The target was a DUF952 domain protein from Basidiomycota.

Target sequence: MSEKQPAPSTINYVYKIVTASSVNPRYTFPRPIPASHVFALSELEANDGFIHLSTAGQLSGTLNRFFKDDPQVVLLKCDYKRLSGWKVVKWEPASNGANFPHLYAQLEGENVESFKDLVKGQGETSWDAALQRARQEGWLQD

Starting nanobody, numbered sequentially along the chain: EVQLVESGGGVVQPGGSLRLSCVASRITDSGNLRAWYRQTPGNQRDWLATILFGGQAVYADSVKGRFTVSRDNAKNTVYLQMNSLRPEDTALYYCRDPPHNYWGQGTLVTVSS

Computed backbone of the complex, before any changes:
């Protein structure tokens, strides 16, 4: 098989970055999340035809590039094997050659194991410290 | 391979309505998402709307309030209801199965007096 190396059996979780409802109320979701809840697609995702997901290691680059000015986001944590066992996830290259997980289905509450409000601390110019805190807490896992 | 067949195109006066259909020839594991696009000569395809399995939809600004997408999952069919049609809506209309990136042949809509 000559395809690019996917994120194989060593990946346990993939994450959806959600714009905070305080930034855009279109992305509000109930808490606790009902199993049947369907998360909103962005226009980009609707046009692309898939939902953009990230591994834990990919979150820093994505957040710092596309969410740099947001004061907070929500991360939705999904068990990769459970998600990919029932829904189509393709690992497709970005412009830098790295493969990112793309979900070709709607994302529902039953696909989400837990979520976290990720907030940049005062004076923090990037998401790196917030992500490090989430790892130290044991929530953000590979 | 899934084949998508659009139908319902035709010639209509400005202000008129048309309903397009998109039938998938076979059931797929990718029936969760369907999308509509249109294309005018010399331009790339413009995204119009995407509908989720449960019926929720997202629309491009250019068609919000005039176009409505719906689906009948039992018939493997997606519809595009187009109201208040304008000459600039004249185009070849396509449906898409995003997980497999399949496109239909398109159905022509002409809006002219």
């Amino acid at each position: 098989m000559s395809e690019k190396q996917p994120a194989p059996s060593t990946i346990n979780y993939v994450y959806k970055i959600v714009t905070a409802s305080s930034v855009n109320p279109r992305y509000t979701f109930p808490r606790p999340i009902p199993a049947s809840h369907v998360f909103a697609l962005s226009e980009l995702e609707a046009n692309d035809g898939f939902i953009h997901l990230s591994t834990a290691g990919q979150l820093s680059g994505t957040l710092n590039r596309f969410f740099k000015d947001d004061p907070q986001v929500v991360l939705l944590k999904c068990d990769y094997k459970r998600l990919s066992g029932w829904k189509v996830v393709k690992w497709e290259p970005a412009s830098n050659g790295a493969n990112f997980p793309h979900l070709y289905a709607q994302l529902e509450g039953e696909n989400v194991e837990s979520f976290k409000d990720l907030v940049k601390g005062q004076g923090e110019t990037s998401w790196d410290a917030a992500l490090q805190r989430a790892r130290q807490e044991g929530w953000l896992q590979d | 391979e899934v084949q998508l067949v659009e139908s319902g195109g035709g010639v209509v006066q400005p202000g008129g309505s048309l309903r397009l259909s998109c039938v998938a020839s076979r059931i797929t594991d990718s029936g969760n998402l369907r999308a509509w696009y249109r294309q005018t000569p010399g331009n790339q395809r413009d995204w119009l709307a995407t509908i989720l399995f449960g019926g929720q939809a997202v629309y491009a600004d250019s068609v919000k309030g005039r176009f409505t997408v719906s689906r009948d999952n039992a018939k493997n069919t997606v519809y595009l209801q187009m109201n208040s049609l304008r000459p600039e809506d004249t185009a070849l209309y396509y449906c898409r199965d995003p997980p497999h990136n399949y496109w239909g042949q398109g159905t022509l809509v002409t809006v002219s007096s």

All structures and binding effects described here were predicted by computer, and none was measured in a lab.

The first trial, F53N in the binder's CDR2, ranked about the same as the start and was not kept. It exchanged an aromatic ring for a small polar amide, but neither version could be placed reliably on the target, so there were no contacts to compare.

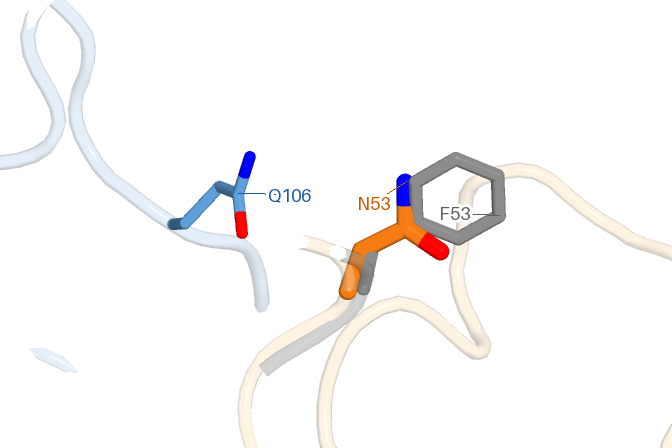
F53N near target Gln106, with the old side chain in gray, the new one in orange and the target in blue. In every panel, a dashed line is a polar contact in that particular model; the discussion ignores those that don't recur across predictions.

L33P, in CDR1, was a predicted loss. The binding mode was uncertain with either residue. Proline restricts the backbone and removes an amide hydrogen, which may have suited this loop poorly.

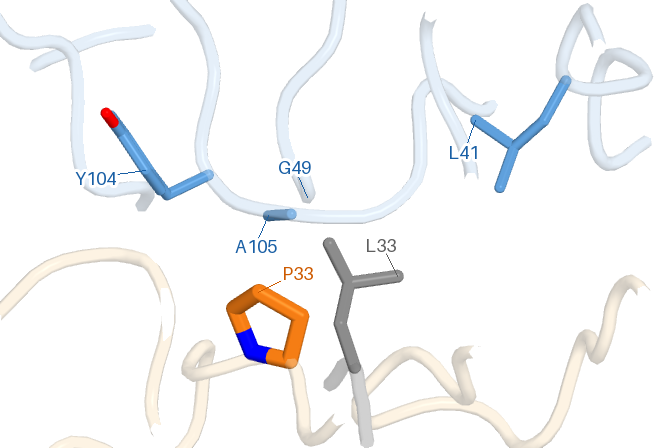
L33P with target Leu41, Gly49, Tyr104 and Ala105.

T50M, in CDR2, ranked worse than the start. A short side chain with a hydroxyl became a longer, flexible, nonpolar one, though without a dependable pose the loss could not be traced to a contact.

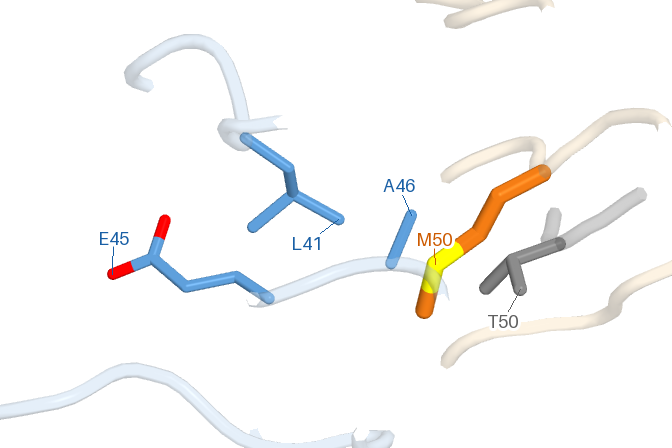
T50M alongside target Leu41, Glu45 and Ala46.

In CDR3, P99V was inferior by the score. Valine kept the position hydrophobic but lacked the ring that restrains the backbone. A looser loop is one possible reason, although neither design docked convincingly.

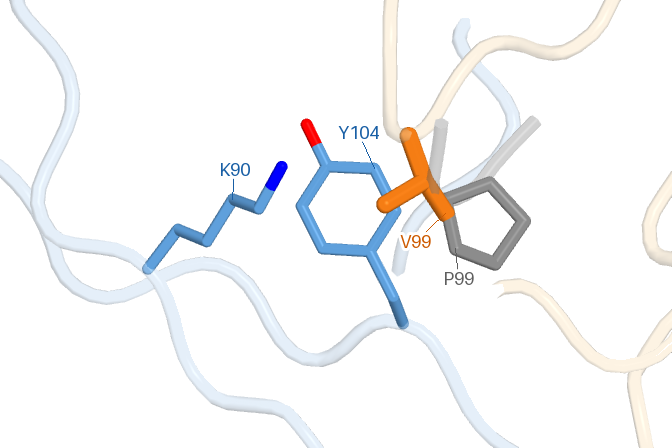
P99V with target Lys90 and Tyr104.

L33D returned to CDR1 and was expected to give a weaker binder than the start. Again, no trustworthy complex emerged. Since proline and aspartate both fared worse, leucine's larger hydrophobic side chain was plausibly useful here.

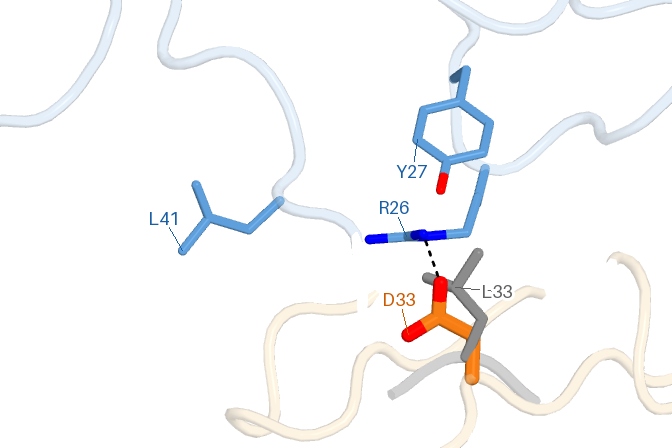
L33D with target Arg26, Tyr27 and Leu41, the earlier binder superimposed on the new pose.

T50M+P98S, spanning CDR2 and CDR3, ranked worse, and the placement remained unresolved. Methionine had already been unfavorable alone, and adding serine at binder position 98 did not rescue it.

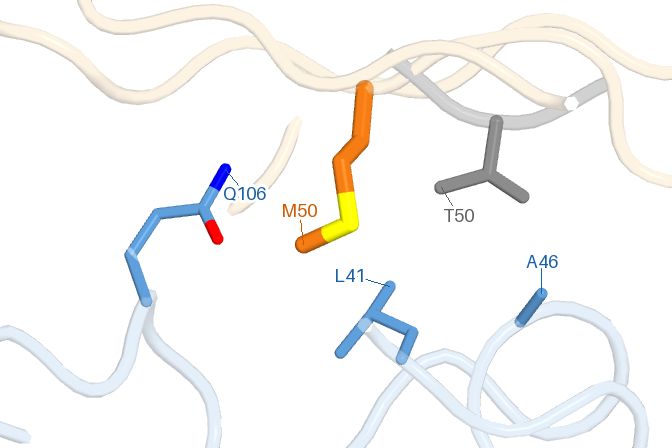
The T50M mutation of this pair, with target Leu41, Ala46 and Gln106.

V58D, in CDR2, brought a predicted loss. It put a negative charge where a small hydrophobic group had been. That is costly if the site becomes buried, but the modelled poses were too uncertain to show whether it did.

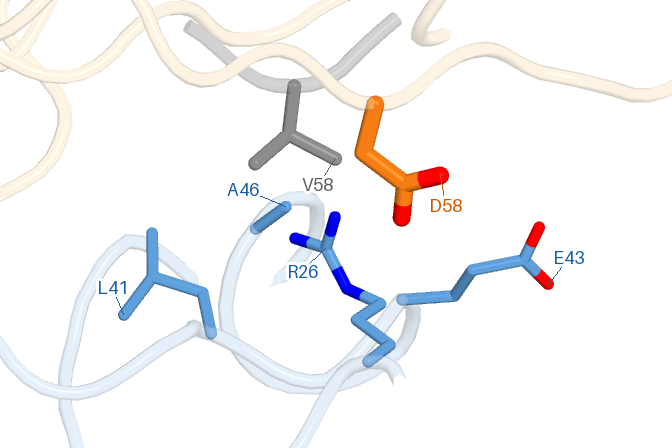
V58D with target Arg26, Leu41, Glu43 and Ala46.

P98N, in CDR3, was a predicted gain and became the best design so far. The nanobody now adopted a credible pose, with its Asn98 just grazing target Gly49 and Tyr104. Such light contact hardly explained the gain, so replacing proline may also have let the loop take a more suitable shape.

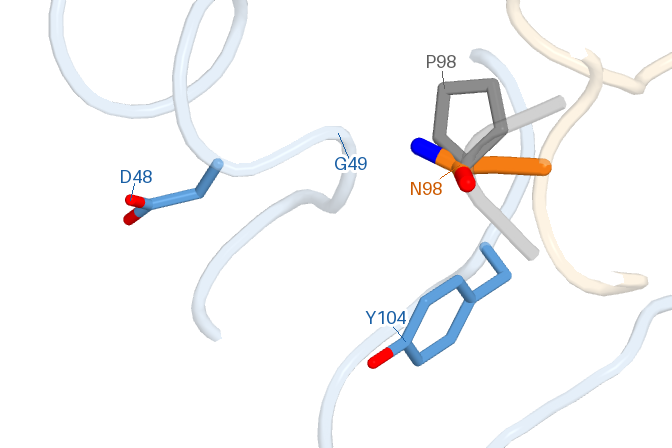
P98N beside target Asp48, Gly49 and Tyr104.

Added on top of P98N, N101D ranked better and was carried forward. This CDR3 mutation turned an amide into a similarly sized carboxylate. Neither residue touched the target consistently, so direct contacts did not account for the improvement.

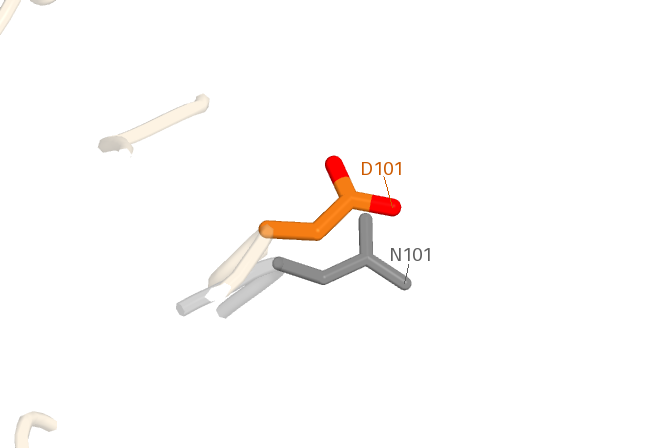
N101D, with no target residue near enough to draw.

Next came N98H+H100I, both in CDR3, which was superior by the score and became the best design so far. In the preceding design, binder Asn98 had hydrogen-bonded to the backbone of target Gly49 and rested against target Tyr104. His98 packed against both without that bond, and a hydrogen bond from the binder's Pro99 backbone to target Lys90 also disappeared. Binder position 100 made no lasting contact before or after. The flat histidine ring may have fitted the glycine and tyrosine surface better, but the two mutations were never separated, so neither can take the credit.

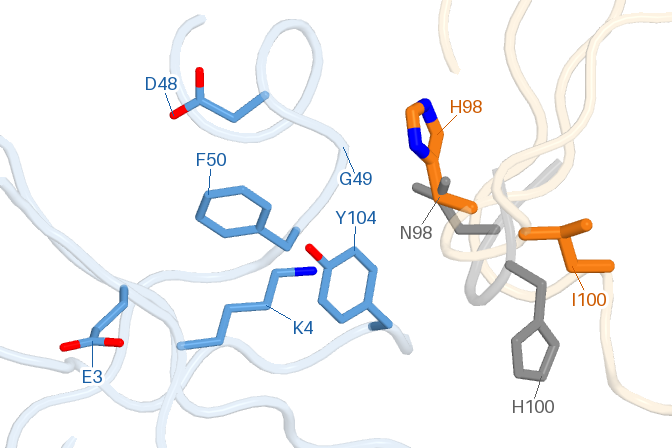
N98H+H100I with target residues including Asp48, Gly49, Phe50 and Tyr104.

L52F+P99F produced a large predicted loss. In CDR2, binder Leu52 had nestled against target Leu41 and Gln106, while Pro99 in CDR3 lay against target Lys90 and Tyr104. With phenylalanine at both sites, the nanobody no longer had a reliable pose. Crowding was a plausible cause, but this trial alone could not locate it.

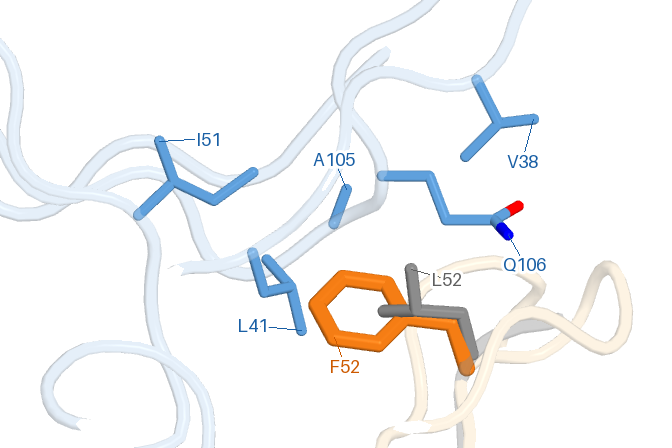
L52F from this pair, with target Val38, Leu41, Ile51, Ala105 and Gln106.

T28I+L52F ranked far worse than the best design so far, and its docking was uncertain. Thr28, in CDR1, had no persistent partner on the target, whereas binder Leu52 sat in the interface. Suspicion therefore fell on L52F, the mutation shared with the previous trial, though T28I could not be cleared.

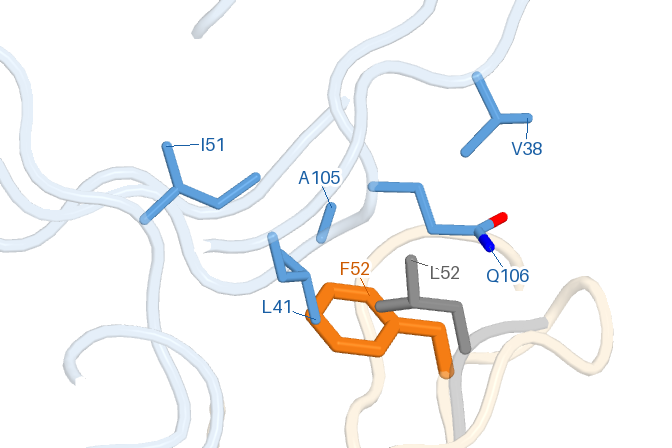
The L52F mutation of T28I+L52F, with target residues including Leu41 and Gln106.

With T50V, the design was expected to be a much weaker binder. Its Thr50 had packed against target Ala46 and hydrogen-bonded to that residue's backbone, while the valine variant found no convincing placement. Valine has nearly the same shape as threonine, with a methyl in place of the hydroxyl, so the comparison suggested that the hydrogen bond mattered.

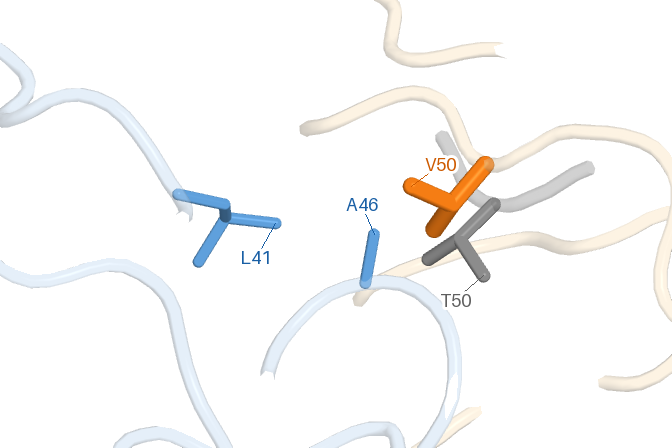
T50V next to target Leu41 and Ala46.

T50I was far inferior by the score and also left the pose undefined. Isoleucine kept threonine's branching and offered more nonpolar surface, but its side chain could not bond to the backbone of target Ala46. Extra hydrophobic bulk was apparently no substitute for the hydroxyl.

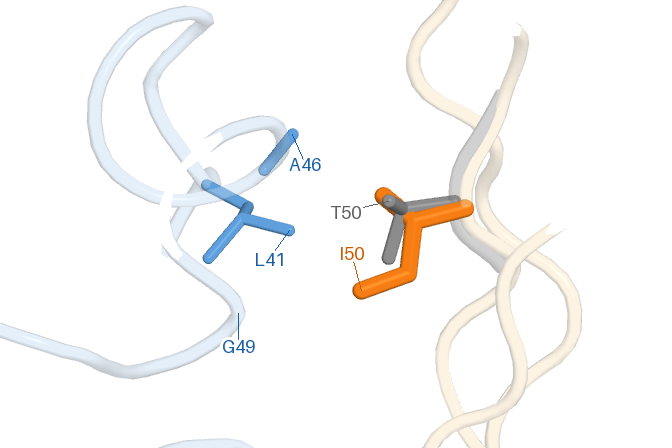
T50I overlaid on the earlier design's pose, with target Leu41, Ala46 and Gly49.

N32D+T50K ranked far worse, with no dependable complex. Asn32, in CDR1, had only brushed target Tyr104 and Ala105, while binder Thr50 had held its bond to target Ala46. Lysine can donate hydrogen bonds but was probably too long to reproduce that one. This fitted the other replacements of Thr50, although the effect of N32D was not isolated.

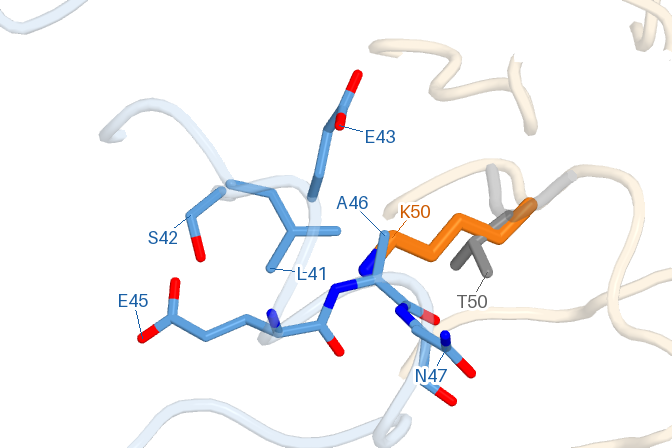
T50K overlaid on the earlier design's pose, with target residues including Glu43, Glu45 and Ala46.

D29F, in CDR1, was a predicted loss. A charged side chain became an aromatic one, but neither engaged the target steadily, leaving the result unexplained by contacts.

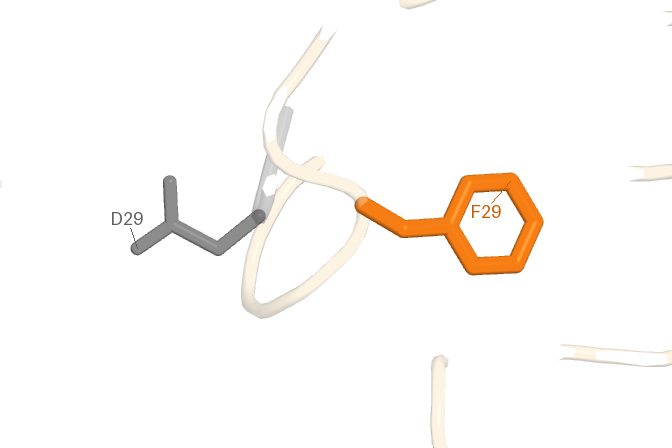
D29F, with the earlier binder superimposed on the new pose and no target residue close enough to show.

L52F by itself ranked far worse. Leucine's packing against target Leu41 and Gln106 gave way to an unresolved binding mode, so this mutation was enough to cause a loss like those of the two pairs containing it. The site seemed to accommodate a branched aliphatic group better than a larger, rigid ring.

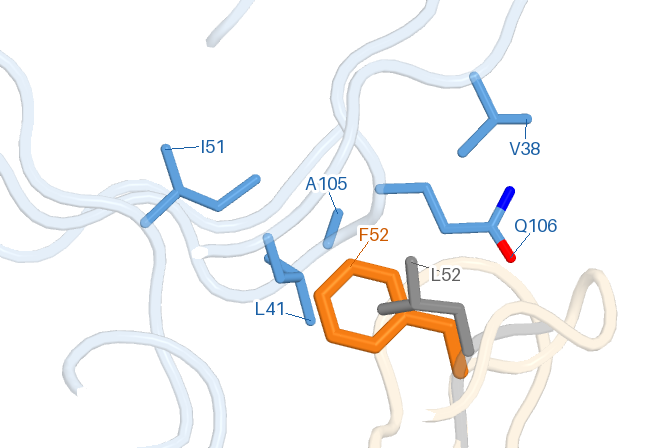
L52F with target Val38, Leu41, Ile51, Ala105 and Gln106.

P99F alone was expected to make a much weaker binder. Here the nanobody still docked, and its Phe99 kept proline's partners, target Lys90 and Tyr104, while also reaching target Val88. The broader contact did not explain the loss. Because valine had also ranked worse here, proline's likely contribution was to hold CDR3 in shape.

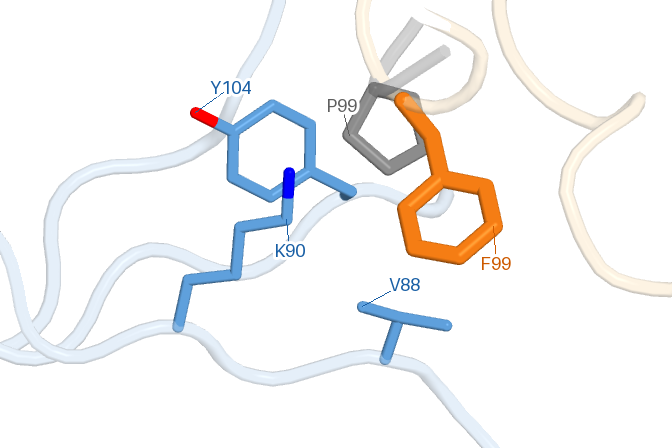
P99F with target Val88, Lys90 and Tyr104.

The best design overall came from the N98H+H100I trial and carried P98H+H100I+N101D relative to the start. It ranked far better than the starting nanobody, although its interface was predicted with only moderate confidence.

Final sequence: EVQLVESGGGVVQPGGSLRLSCVASRITDSGNLRAWYRQTPGNQRDWLATILFGGQAVYADSVKGRFTVSRDNAKNTVYLQMNSLRPEDTALYYCRDHPIDYWGQGTLVTVSS

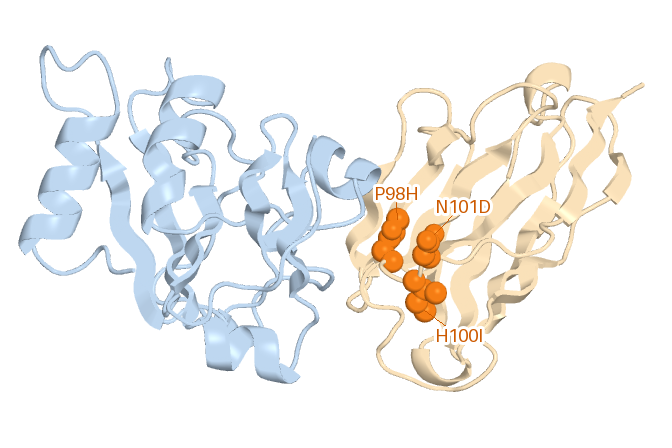
The whole final complex, with the target in pale blue, the binder in pale orange and the side chains of P98H+H100I+N101D as orange spheres.

For this target, the predictions favored compact packing combined with hydrogen bonds to exposed backbone, much of it supplied by CDR2. Binder Thr50 and framework Trp47 both bonded to the backbone of Ala46 in a target helix, with the tryptophan also lying against target Asn47. The binder's aliphatic Leu52 and Val58 covered target Leu41, and its polar Gln56 bonded to the backbone of target Phe39 and Leu41. Binder Phe53 and Gly54 used their own backbones to bond to target Gln106. In the framework, Lys64 formed a salt bridge with target Glu43, while Asp61 placed a like charge near that glutamate, a possible liability that went untested.

Around target Gly49, Lys90 and Tyr104, the preferred binder residues were a hydrophobic Leu33, a rigid Pro99 and a replacement for Pro98, best as histidine accompanied by Ile100. The binder's Asp101 was favored as well, despite having no steady contact.

The predictions argued against replacing the binder's small, hydrogen-bonding Thr50 with a nonpolar or long side chain, putting phenylalanine at positions 29, 52 or 99, introducing aspartate at 33 or 58, and adding proline at 33 or removing it from 99. They favored leaving the CDR2 contacts intact and tuning CDR3 on either side of Pro99.